Scientist: What is the target?

Colleague: A Stage 0 sporulation protein A homolog from Thermoanaerobacteraceae, or possibly one domain of it. The site spans a largely hydrophobic face formed by helices and a neighboring loop, with charged side chains around it.

Scientist: The target sequence is MSYILVIDDEPLICWLVEEALRESGYRVKTAPDWQKGLSLAREEAPALVLVDLKLPGKSGVAVLDELARLAPGVPGVLITGEPGEVSVPQAAFVLRKPFDLSDLRRLVQEMVPLSGKP

The starting nanobody is QVQLVETGGGLVQAGGSLRLSCVASGGLSSSYVVGWFRQAPGKERDFVAGIRIATGSTYYQDSVKGRFTISRDNAKNTVYLQMNSLKPEDTAVYYCKAVPFESIFSDSADSVWGRGTLVTVSS

Here is the predicted structure of the unmutated complex.
Amino acid sequence: MSYILVIDDEPLICWLVEEALRESGYRVKTAPDWQKGLSLAREEAPALVLVDLKLPGKSGVAVLDELARLAPGVPGVLITGEPGEVSVPQAAFVLRKPFDLSDLRRLVQEMVPLSGKP
Amino acid sequence: QVQLVETGGGLVQAGGSLRLSCVASGGLSSSYVVGWFRQAPGKERDFVAGIRIATGSTYYQDSVKGRFTISRDNAKNTVYLQMNSLKPEDTAVYYCKAVPFESIFSDSADSVWGRGTLVTVSS
């Protein structure tokens, strides 16, 4: 089973999302910036990417564009605190802040079912 | 609802140490994450360190790594921040915050702040 990649420049998000997903049985890698995130994906393609819309120096949408070339078929979830609905065709799902970790777990389980037959 | 009271602040010379305590009246559920934050005059509140009560997992802001240690005593419903090698830039009001882990990224009515304790580090 490949890992869940979390790209967010807020250390609290990375720490606690990793804690929550590892408790659900996932391998998780976190990146504090887009450069590290893309580097990790290049080394080993993730099963799912959770990426913040606003990263220093690069939009999360642009990161998903690059990931589509690097790792075709890997679904991306865009995390945003922006008001209003924005269409993001690069993302399989848009997760709005604020959110509960139970909603995040459910979303990840739906997109990347753990071992065992669904 | 839990209420948080910080103690242990005061005046200390650079290079000194202080231990802050965050006491949770009403109990400190294993479902909580407790964080220490600080606010220098004219600045926003900044994260310092956090601990997940159920697991003991900790996380530190880079500027305090190696100098500060967050810990918990579940029997006393208390979270501590041991601050060593203090610098003048550590001067701030220090606050603790408790949030249910499942609600850490939501606007939960169950999250709570303490009222703060002042730490002053003189050169």
């Amino acid at each position: 089973m490949s890992y869940i990649l979390v790209i967010d420049d807020e250390p609290l998000i990375c720490w606690l999302v990793e804690e929550a997903l590892r408790e659900s049985g996932y391998r998780v890698k976190t990146a504090p910036d887009w450069q590290k995130g893309l580097s990790l994906a290049r080394e080993e393609a993730p099963a799912l990417v959770l990426v913040d819309l606003k990263l220093p120096g690069k939009s999360g949408v642009a990161v998903l564009d690059e990931l589509a070339r690097l790792a075709p078929g890997v679904p991306g979830v865009l995390i945003t605190g922006e008001p209003g609905e924005v269409s993001v065709p690069q993302a399989a799902f848009v997760l709005r802040k604020p959110f509960d970790l139970s909603d995040l777990r459910r979303l990840v389980q739906e997109m990347v079912p753990l071992s065992g037959k669904p | 609802q839990v209420q948080l009271v910080e103690t242990g602040g005061g005046l200390v010379q650079a290079g000194g140490s202080l231990r802050l305590s965050c006491v949770a009246s009403g109990g400190l559920s294993s479902s909580y994450v407790v964080g220490w934050f600080r606010q220098a005059p004219g600045k926003e509140r900044d994260f310092v360190a956090g601990i997940r009560i159920a697991t003991g997992s900790t996380y530190y802001q880079d500027s305090v790594k190696g100098r500060f240690t967050i810990s918990r005593d579940n029997a006393k419903n208390t979270v501590y921040l041991q601050m060593n090698s203090l610098k003048p830039e550590d001067t701030a009001v220090y606050y603790c915050k408790a949030v249910p882990f499942e609600s850490i990224f939501s606007d939960s009515a169950d999250s709570v702040w303490g009222r703060g304790t002042l730490v002053t580090v003189s050169s």

How should I read the results?

Colleague: Every structure and change in binding here is a model's prediction, not an observation. Numbering runs sequentially along each chain, without an antibody scheme, and residues are the binder's unless I assign them to the target. Each candidate is built on, and compared with, the best design so far, the incumbent.

Scientist: First, what about Ser57 to Lys in CDR2 with Glu102 to Tyr in CDR3?

Colleague: Predicted affinity is lower. Lys57 trades hydrogen bonds to target Trp15 and Glu19 for salt bridges to target Glu19 and Glu23. Tyr102 loses the glutamate's salt bridge to target Arg105 and its hydrogen bonds to the backbone of target Leu101 and Ser102. The pose shifts, and either mutation could be responsible.

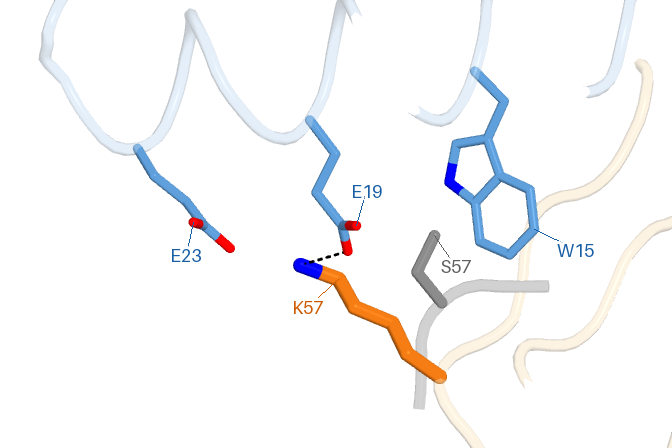
Ser57 to Lys beside target Trp15, Glu19 and Glu23, with the old side chain gray, the new one orange and target residues blue. These views use one predicted model apiece and draw its polar contacts as dashes; the text counts only contacts that most of the models share.

Scientist: And Gly50 to Asn, in CDR2?

Colleague: It ranks about the same. Asn50 rests against target Trp15, which glycine only grazed, but Phe105 loses a backbone hydrogen bond to target Phe99, perhaps offsetting that.

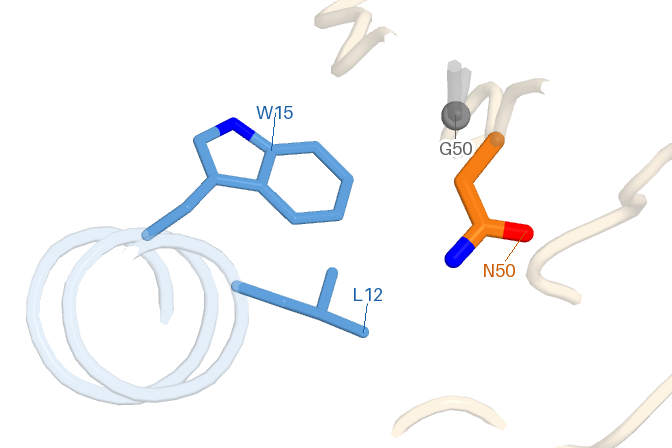
Gly50 to Asn near target Leu12 and Trp15.

Scientist: What does Val99 to Ile do in CDR3?

Colleague: Predicted affinity increases, making this the incumbent. Valine had no stable contact, and isoleucine merely brushes target Leu12. The benefit may be indirect: Arg52 now lies against target Leu16 and Glu19, and Ile104 against target Ile13, though some other contacts fade.

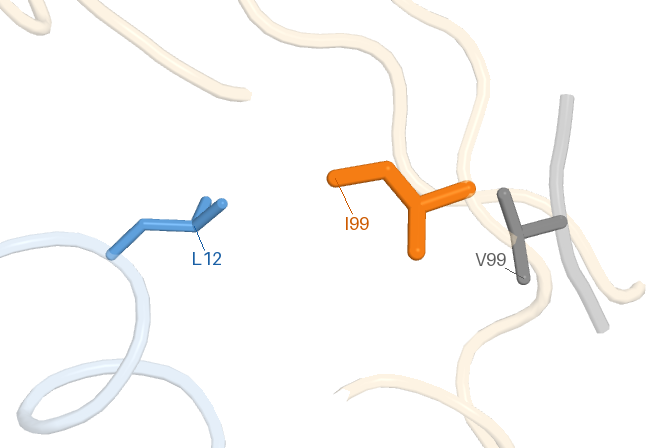
Val99 to Ile near target Leu12.

Scientist: Suppose we shorten Glu102 to Asp?

Colleague: Predicted affinity decreases sharply. The backbone hydrogen bond to target Leu101 survives, but the links to target Ser102 and Arg105 vanish. Aspartate has the same charge, so the missing reach probably matters.

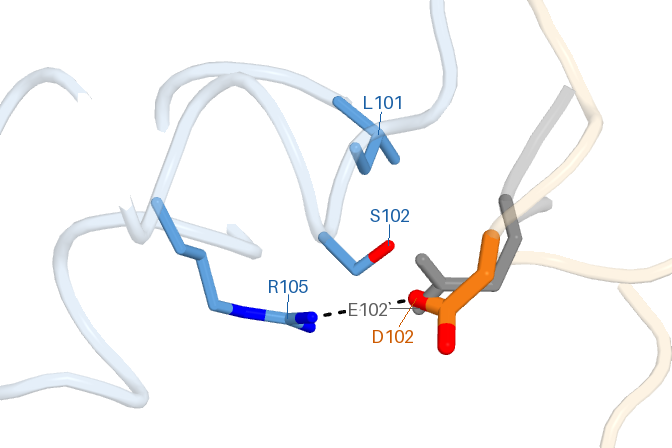
Glu102 to Asp with target Leu101, Ser102 and Arg105.

Scientist: How about Ser29 to Pro in CDR1, with Ile99 to Leu, Ala109 to Gly and Ser111 to Asp in CDR3?

Colleague: Predicted affinity is essentially unchanged, so the incumbent stays. Leucine skims target Leu12 as isoleucine did, and the other positions make no lasting contact before or after.

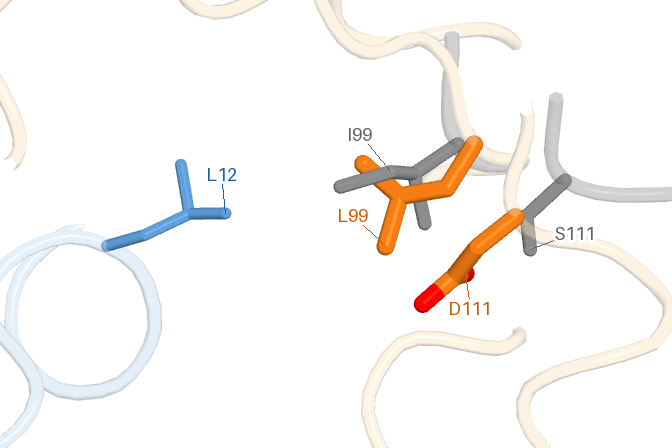
Ile99 to Leu and Ser111 to Asp, with target Leu12.

Scientist: Arg52 to Lys, in CDR2?

Colleague: That ranks worse. Arginine packs against target Trp15, Leu16 and Glu19 and forms salt bridges with target Glu19 and Glu23. Lysine keeps only the bridge to target Glu23, suggesting that arginine's broad, flat end supplies more than charge.

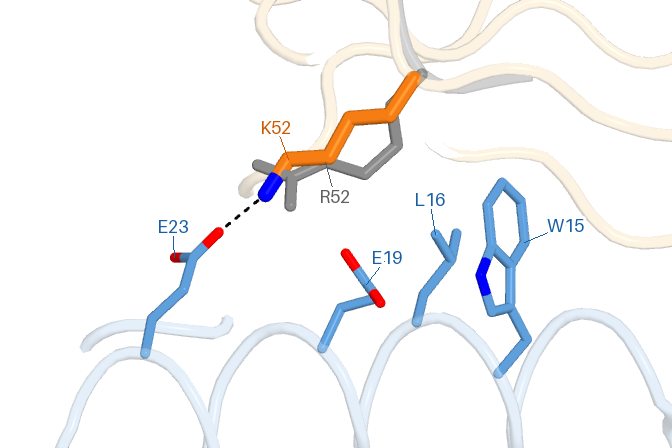
Arg52 to Lys with target Trp15, Leu16, Glu19 and Glu23.

Scientist: What of Ser29 to Pro and Ser31 to Asn in CDR1, plus Ser103 to Asn and Asp110 to Tyr in CDR3?

Colleague: Predicted affinity is higher, and all four mutations carry forward. Asn103 hydrogen-bonds to target Asp100, which serine scarcely reached. The others make no steady contact, so that bond is a plausible explanation, though it isn't tested alone.

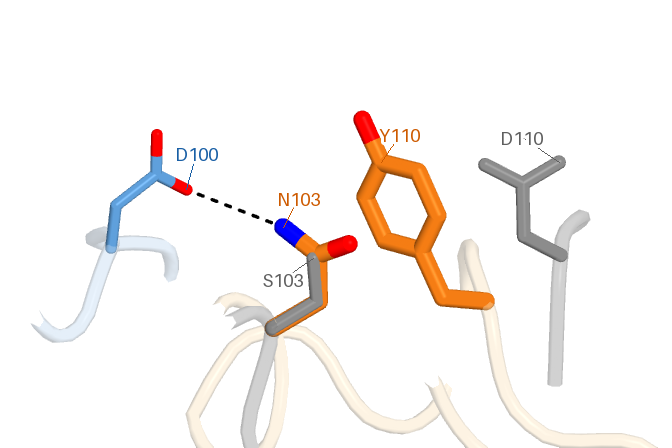
Ser103 to Asn and Asp110 to Tyr, with target Asp100.

Scientist: Then Asn31 to Ser, Ile99 to Leu, Asn103 to Ser and Ser111 to Asp?

Colleague: This candidate ranks worse. Ser103 gives up the hydrogen bond to target Asp100, and Ser106 loses its own to the backbone of target Phe99. The mutations at 99 and 111 appeared earlier in a neutral combination, so suspicion falls on the returns to serine, especially at 103.

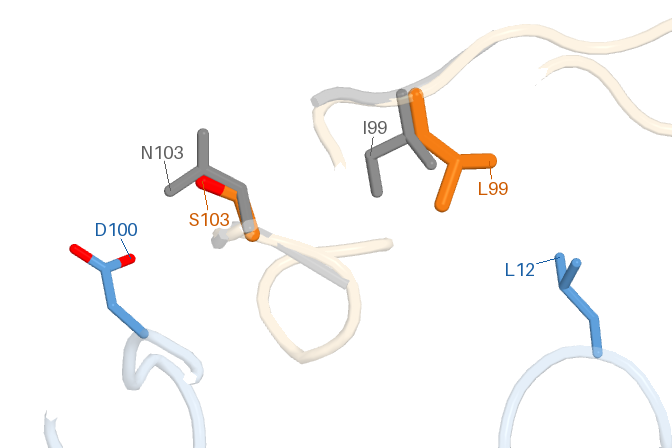
Asn103 to Ser and Ile99 to Leu, with target Leu12 and Asp100.

Scientist: And Phe101 to Met with Glu102 to Lys, both in CDR3?

Colleague: Predicted affinity is much lower. Phenylalanine covers target Leu16, Ala20 and Leu101, while methionine retains only the first. Lys102 loses the glutamate's bonds, and its positive charge should suit target Arg105 poorly. Their shares of the loss can't be separated.

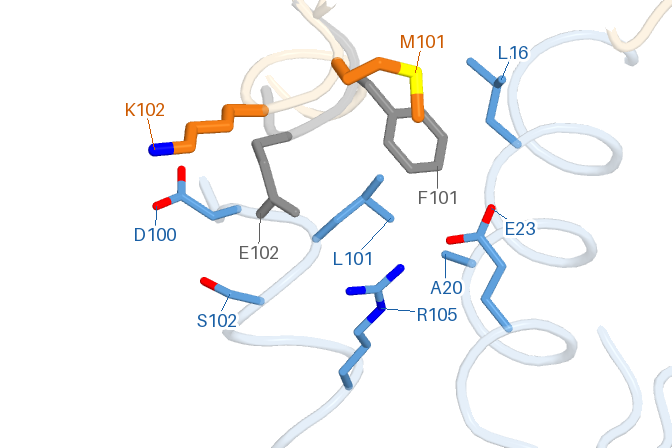
Phe101 to Met and Glu102 to Lys, with target residues including Leu16, Ala20, Leu101 and Arg105.

Scientist: What happens with Pro100 to Asn, Asn103 to Gly, Ala109 to Gly and Ser111 to Asp?

Colleague: It ranks far worse. Gly103 drops the hydrogen bond to target Asp100, and Asp111 sits near the like charge of target Glu10. Positions 100 and 109 stay out of contact, but removing proline and adding glycines may loosen CDR3.

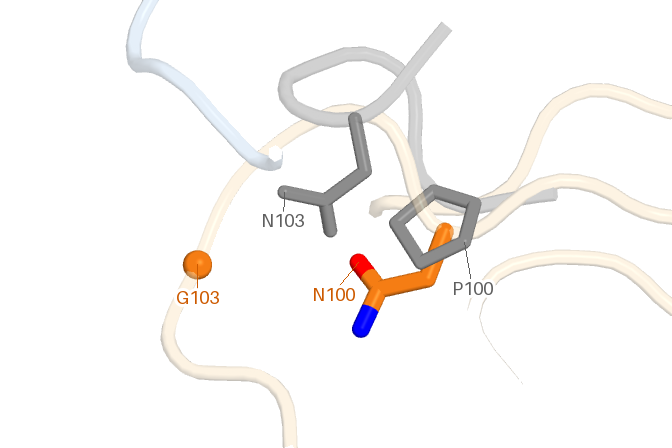
Asn103 to Gly and Pro100 to Asn, with the old binder overlaid on the new pose and no target residue near enough to draw.

Scientist: Ser106 to Phe, in CDR3?

Colleague: Predicted affinity holds about level, and serine stays. Its hydrogen bond to the backbone of target Phe99 gives way to ring packing against target Pro98, Phe99 and Asp100, apparently an even trade.

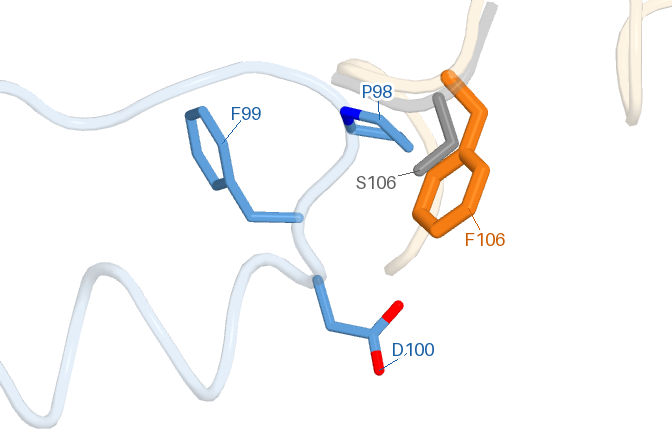
Ser106 to Phe with target Pro98, Phe99 and Asp100.

Scientist: What about Ser57 to Gln with Phe105 to Ser?

Colleague: Predicted affinity decreases greatly. Gln57 preserves the hydrogen bond to target Glu19. But Phe105 nestles among target Ile13, Val17, Ile79, Lys97, Phe99 and Leu101, whereas serine only grazes that lysine. Emptying this largely hydrophobic pocket is the likelier cause.

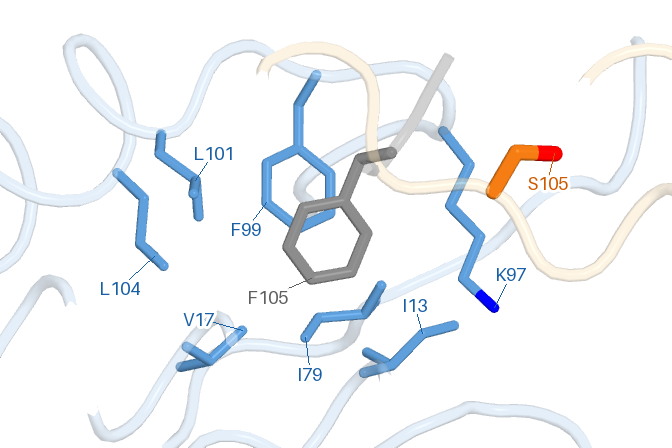
Phe105 to Ser amid target residues including Ile13, Val17, Ile79, Phe99 and Leu101.

Scientist: And Arg52 to Tyr with Ile104 to Met?

Colleague: The pair ranks much worse. Tyr52 touches and hydrogen-bonds to target Glu23 but cannot form arginine's salt bridges. Met104 keeps target Leu16 while losing isoleucine's contacts with target Ile13 and Leu101. Both losses may contribute.

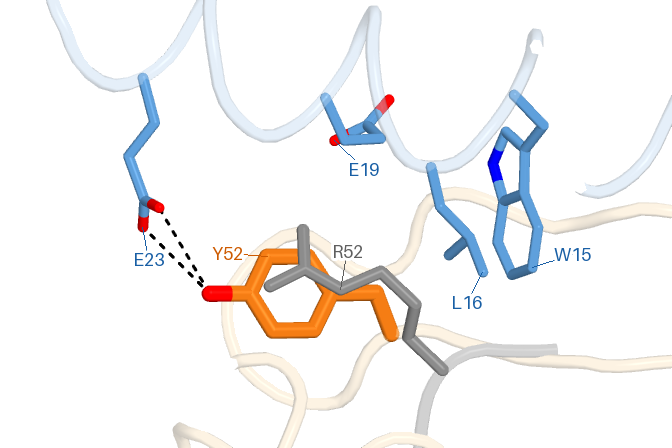
Arg52 to Tyr with target Trp15, Leu16, Glu19 and Glu23.

Scientist: How do Thr55 to Val and Tyr59 to Lys fare in CDR2?

Colleague: Predicted affinity increases, and this becomes the incumbent. Position 55 has no steady contact either way, and Lys59 lies against target Trp15 as tyrosine did, while Val33 loses touch with that ring. These contacts don't explain the gain.

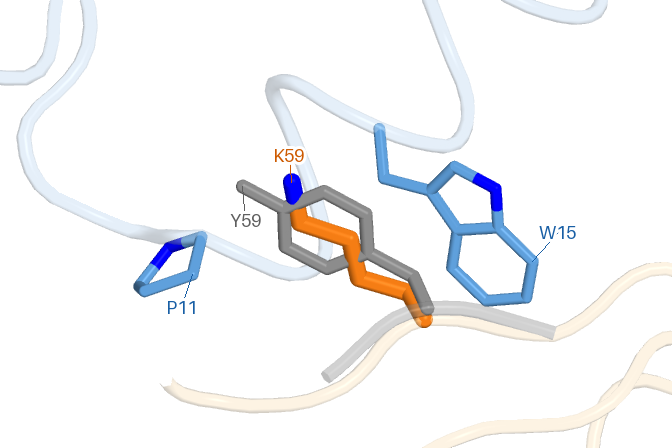
Tyr59 to Lys with target Pro11 and Trp15.

Scientist: Glu102 to Lys with Ser106 to Asp?

Colleague: Predicted affinity is far lower. Lys102 loses the hold on target Leu101, Ser102 and Arg105. Asp106 leans on target Pro98 instead of bonding to target Phe99, and Asn103 releases target Asp100. The charge reversal is a likely contributor, though it isn't isolated.

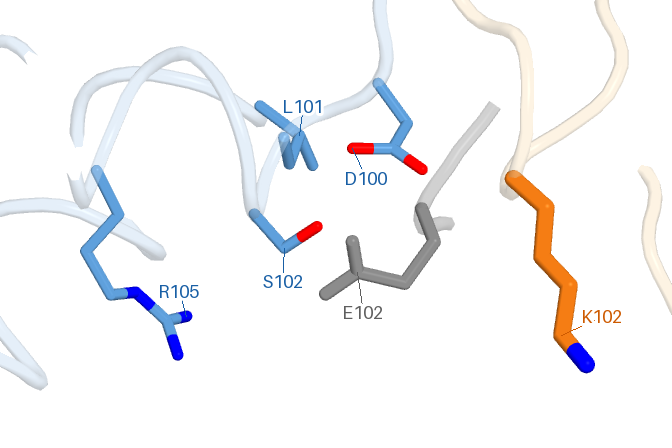
Glu102 to Lys with target Asp100, Leu101, Ser102 and Arg105.

Scientist: What does Arg52 to Ser do alone?

Colleague: It ranks far worse. Serine just brushes target Trp15, the salt bridges to target Glu19 and Glu23 disappear, and the binder shifts. Lacking both charge and length, it seems to preserve even less of arginine's role than lysine does.

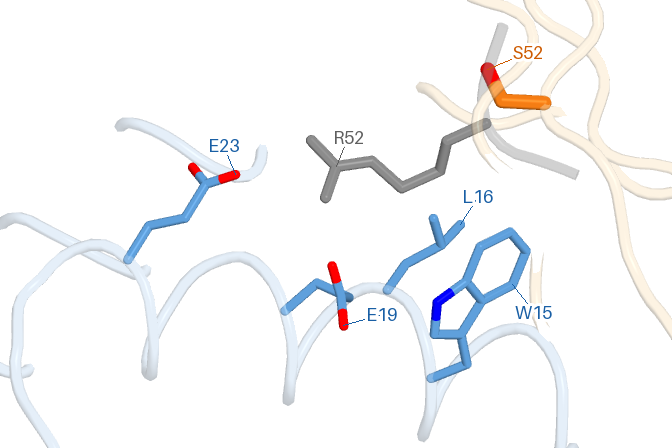
Arg52 to Ser with target Trp15, Leu16, Glu19 and Glu23.

Scientist: And Lys59 to Tyr, Glu102 to Asp, Asn103 to Gly and Tyr110 to Asp?

Colleague: Predicted affinity decreases steeply. The pose moves, Asp102 has no stable contact, and Gly103 exchanges the bond to target Asp100 for a backbone bond to target Leu101. Position 59 still meets target Trp15, and 110 stays clear. Asp102 was costly alone, so it probably contributes here.

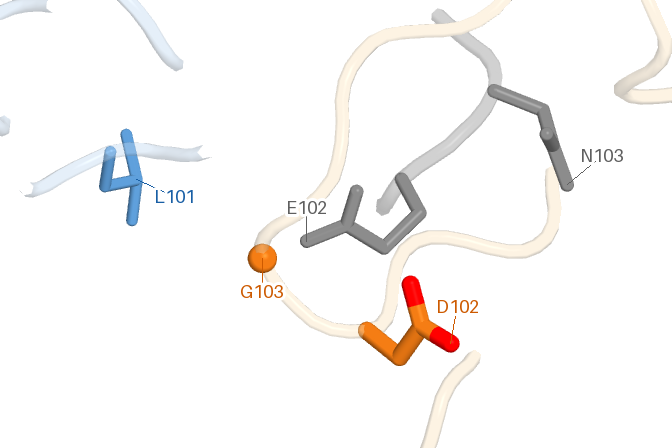
Glu102 to Asp and Asn103 to Gly near target Leu101, with the old binder overlaid on the new pose.

Scientist: What about Lys59 to Asp with Glu102 to Gln?

Colleague: Predicted affinity is much lower. Asp59 still touches target Trp15, but neutral Gln102 loses the glutamate's bonds, including the salt bridge to target Arg105, and the pose slips. That suggests length without charge is insufficient, although Asp59 may share the blame.

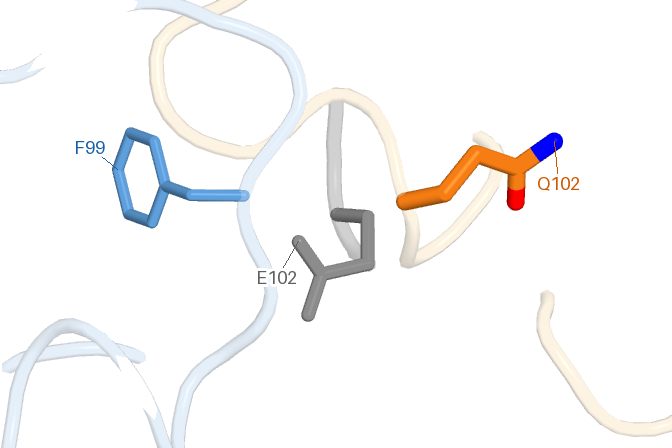
Glu102 to Gln near target Phe99, with the old binder overlaid on the new pose.

Scientist: Which design comes out best overall?

Colleague: The one combining Ser29 to Pro, Ser31 to Asn, Thr55 to Val, Tyr59 to Lys, Val99 to Ile, Ser103 to Asn and Asp110 to Tyr. It ranks far better than the start, with a confidently predicted interface. Its sequence is QVQLVETGGGLVQAGGSLRLSCVASGGLPSNYVVGWFRQAPGKERDFVAGIRIAVGSTKYQDSVKGRFTISRDNAKNTVYLQMNSLKPEDTAVYYCKAIPFENIFSDSAYSVWGRGTLVTVSS

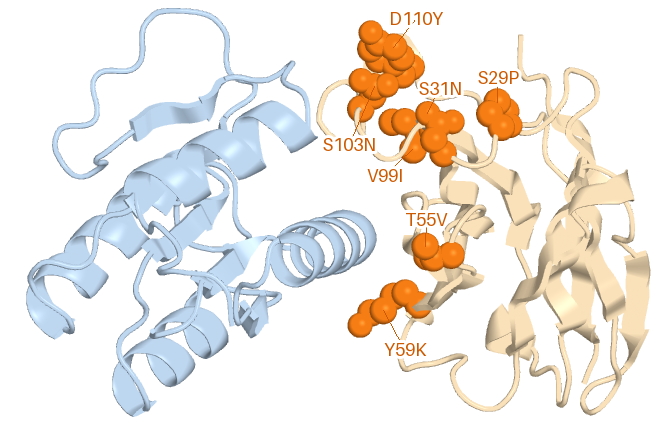
The final complex, with the target pale blue, the binder pale orange and side chains differing from the start as orange spheres.

Scientist: So what does this target want from a binder?

Colleague: The predictions favor a hydrophobic center held between charged anchors. Arg52 pairs with target Glu19 and Glu23, and Glu102 reaches target Arg105; single substitutions support both most directly. Between them, Phe101, Ile104 and Phe105 cover the hydrophobic face, though their replacements come only in combinations. The better designs also carry Ile99, Asn103 bonding to target Asp100, and Val55 with Lys59. Positions 50 and 106 tolerate the larger side chains tried.

The predictions argue against shortening either anchor or changing its charge, and even against lysine at 52. More tentatively, they disfavor shrinking Phe105, putting methionine at 101 or 104, and loosening CDR3 around Pro100 and Asn103.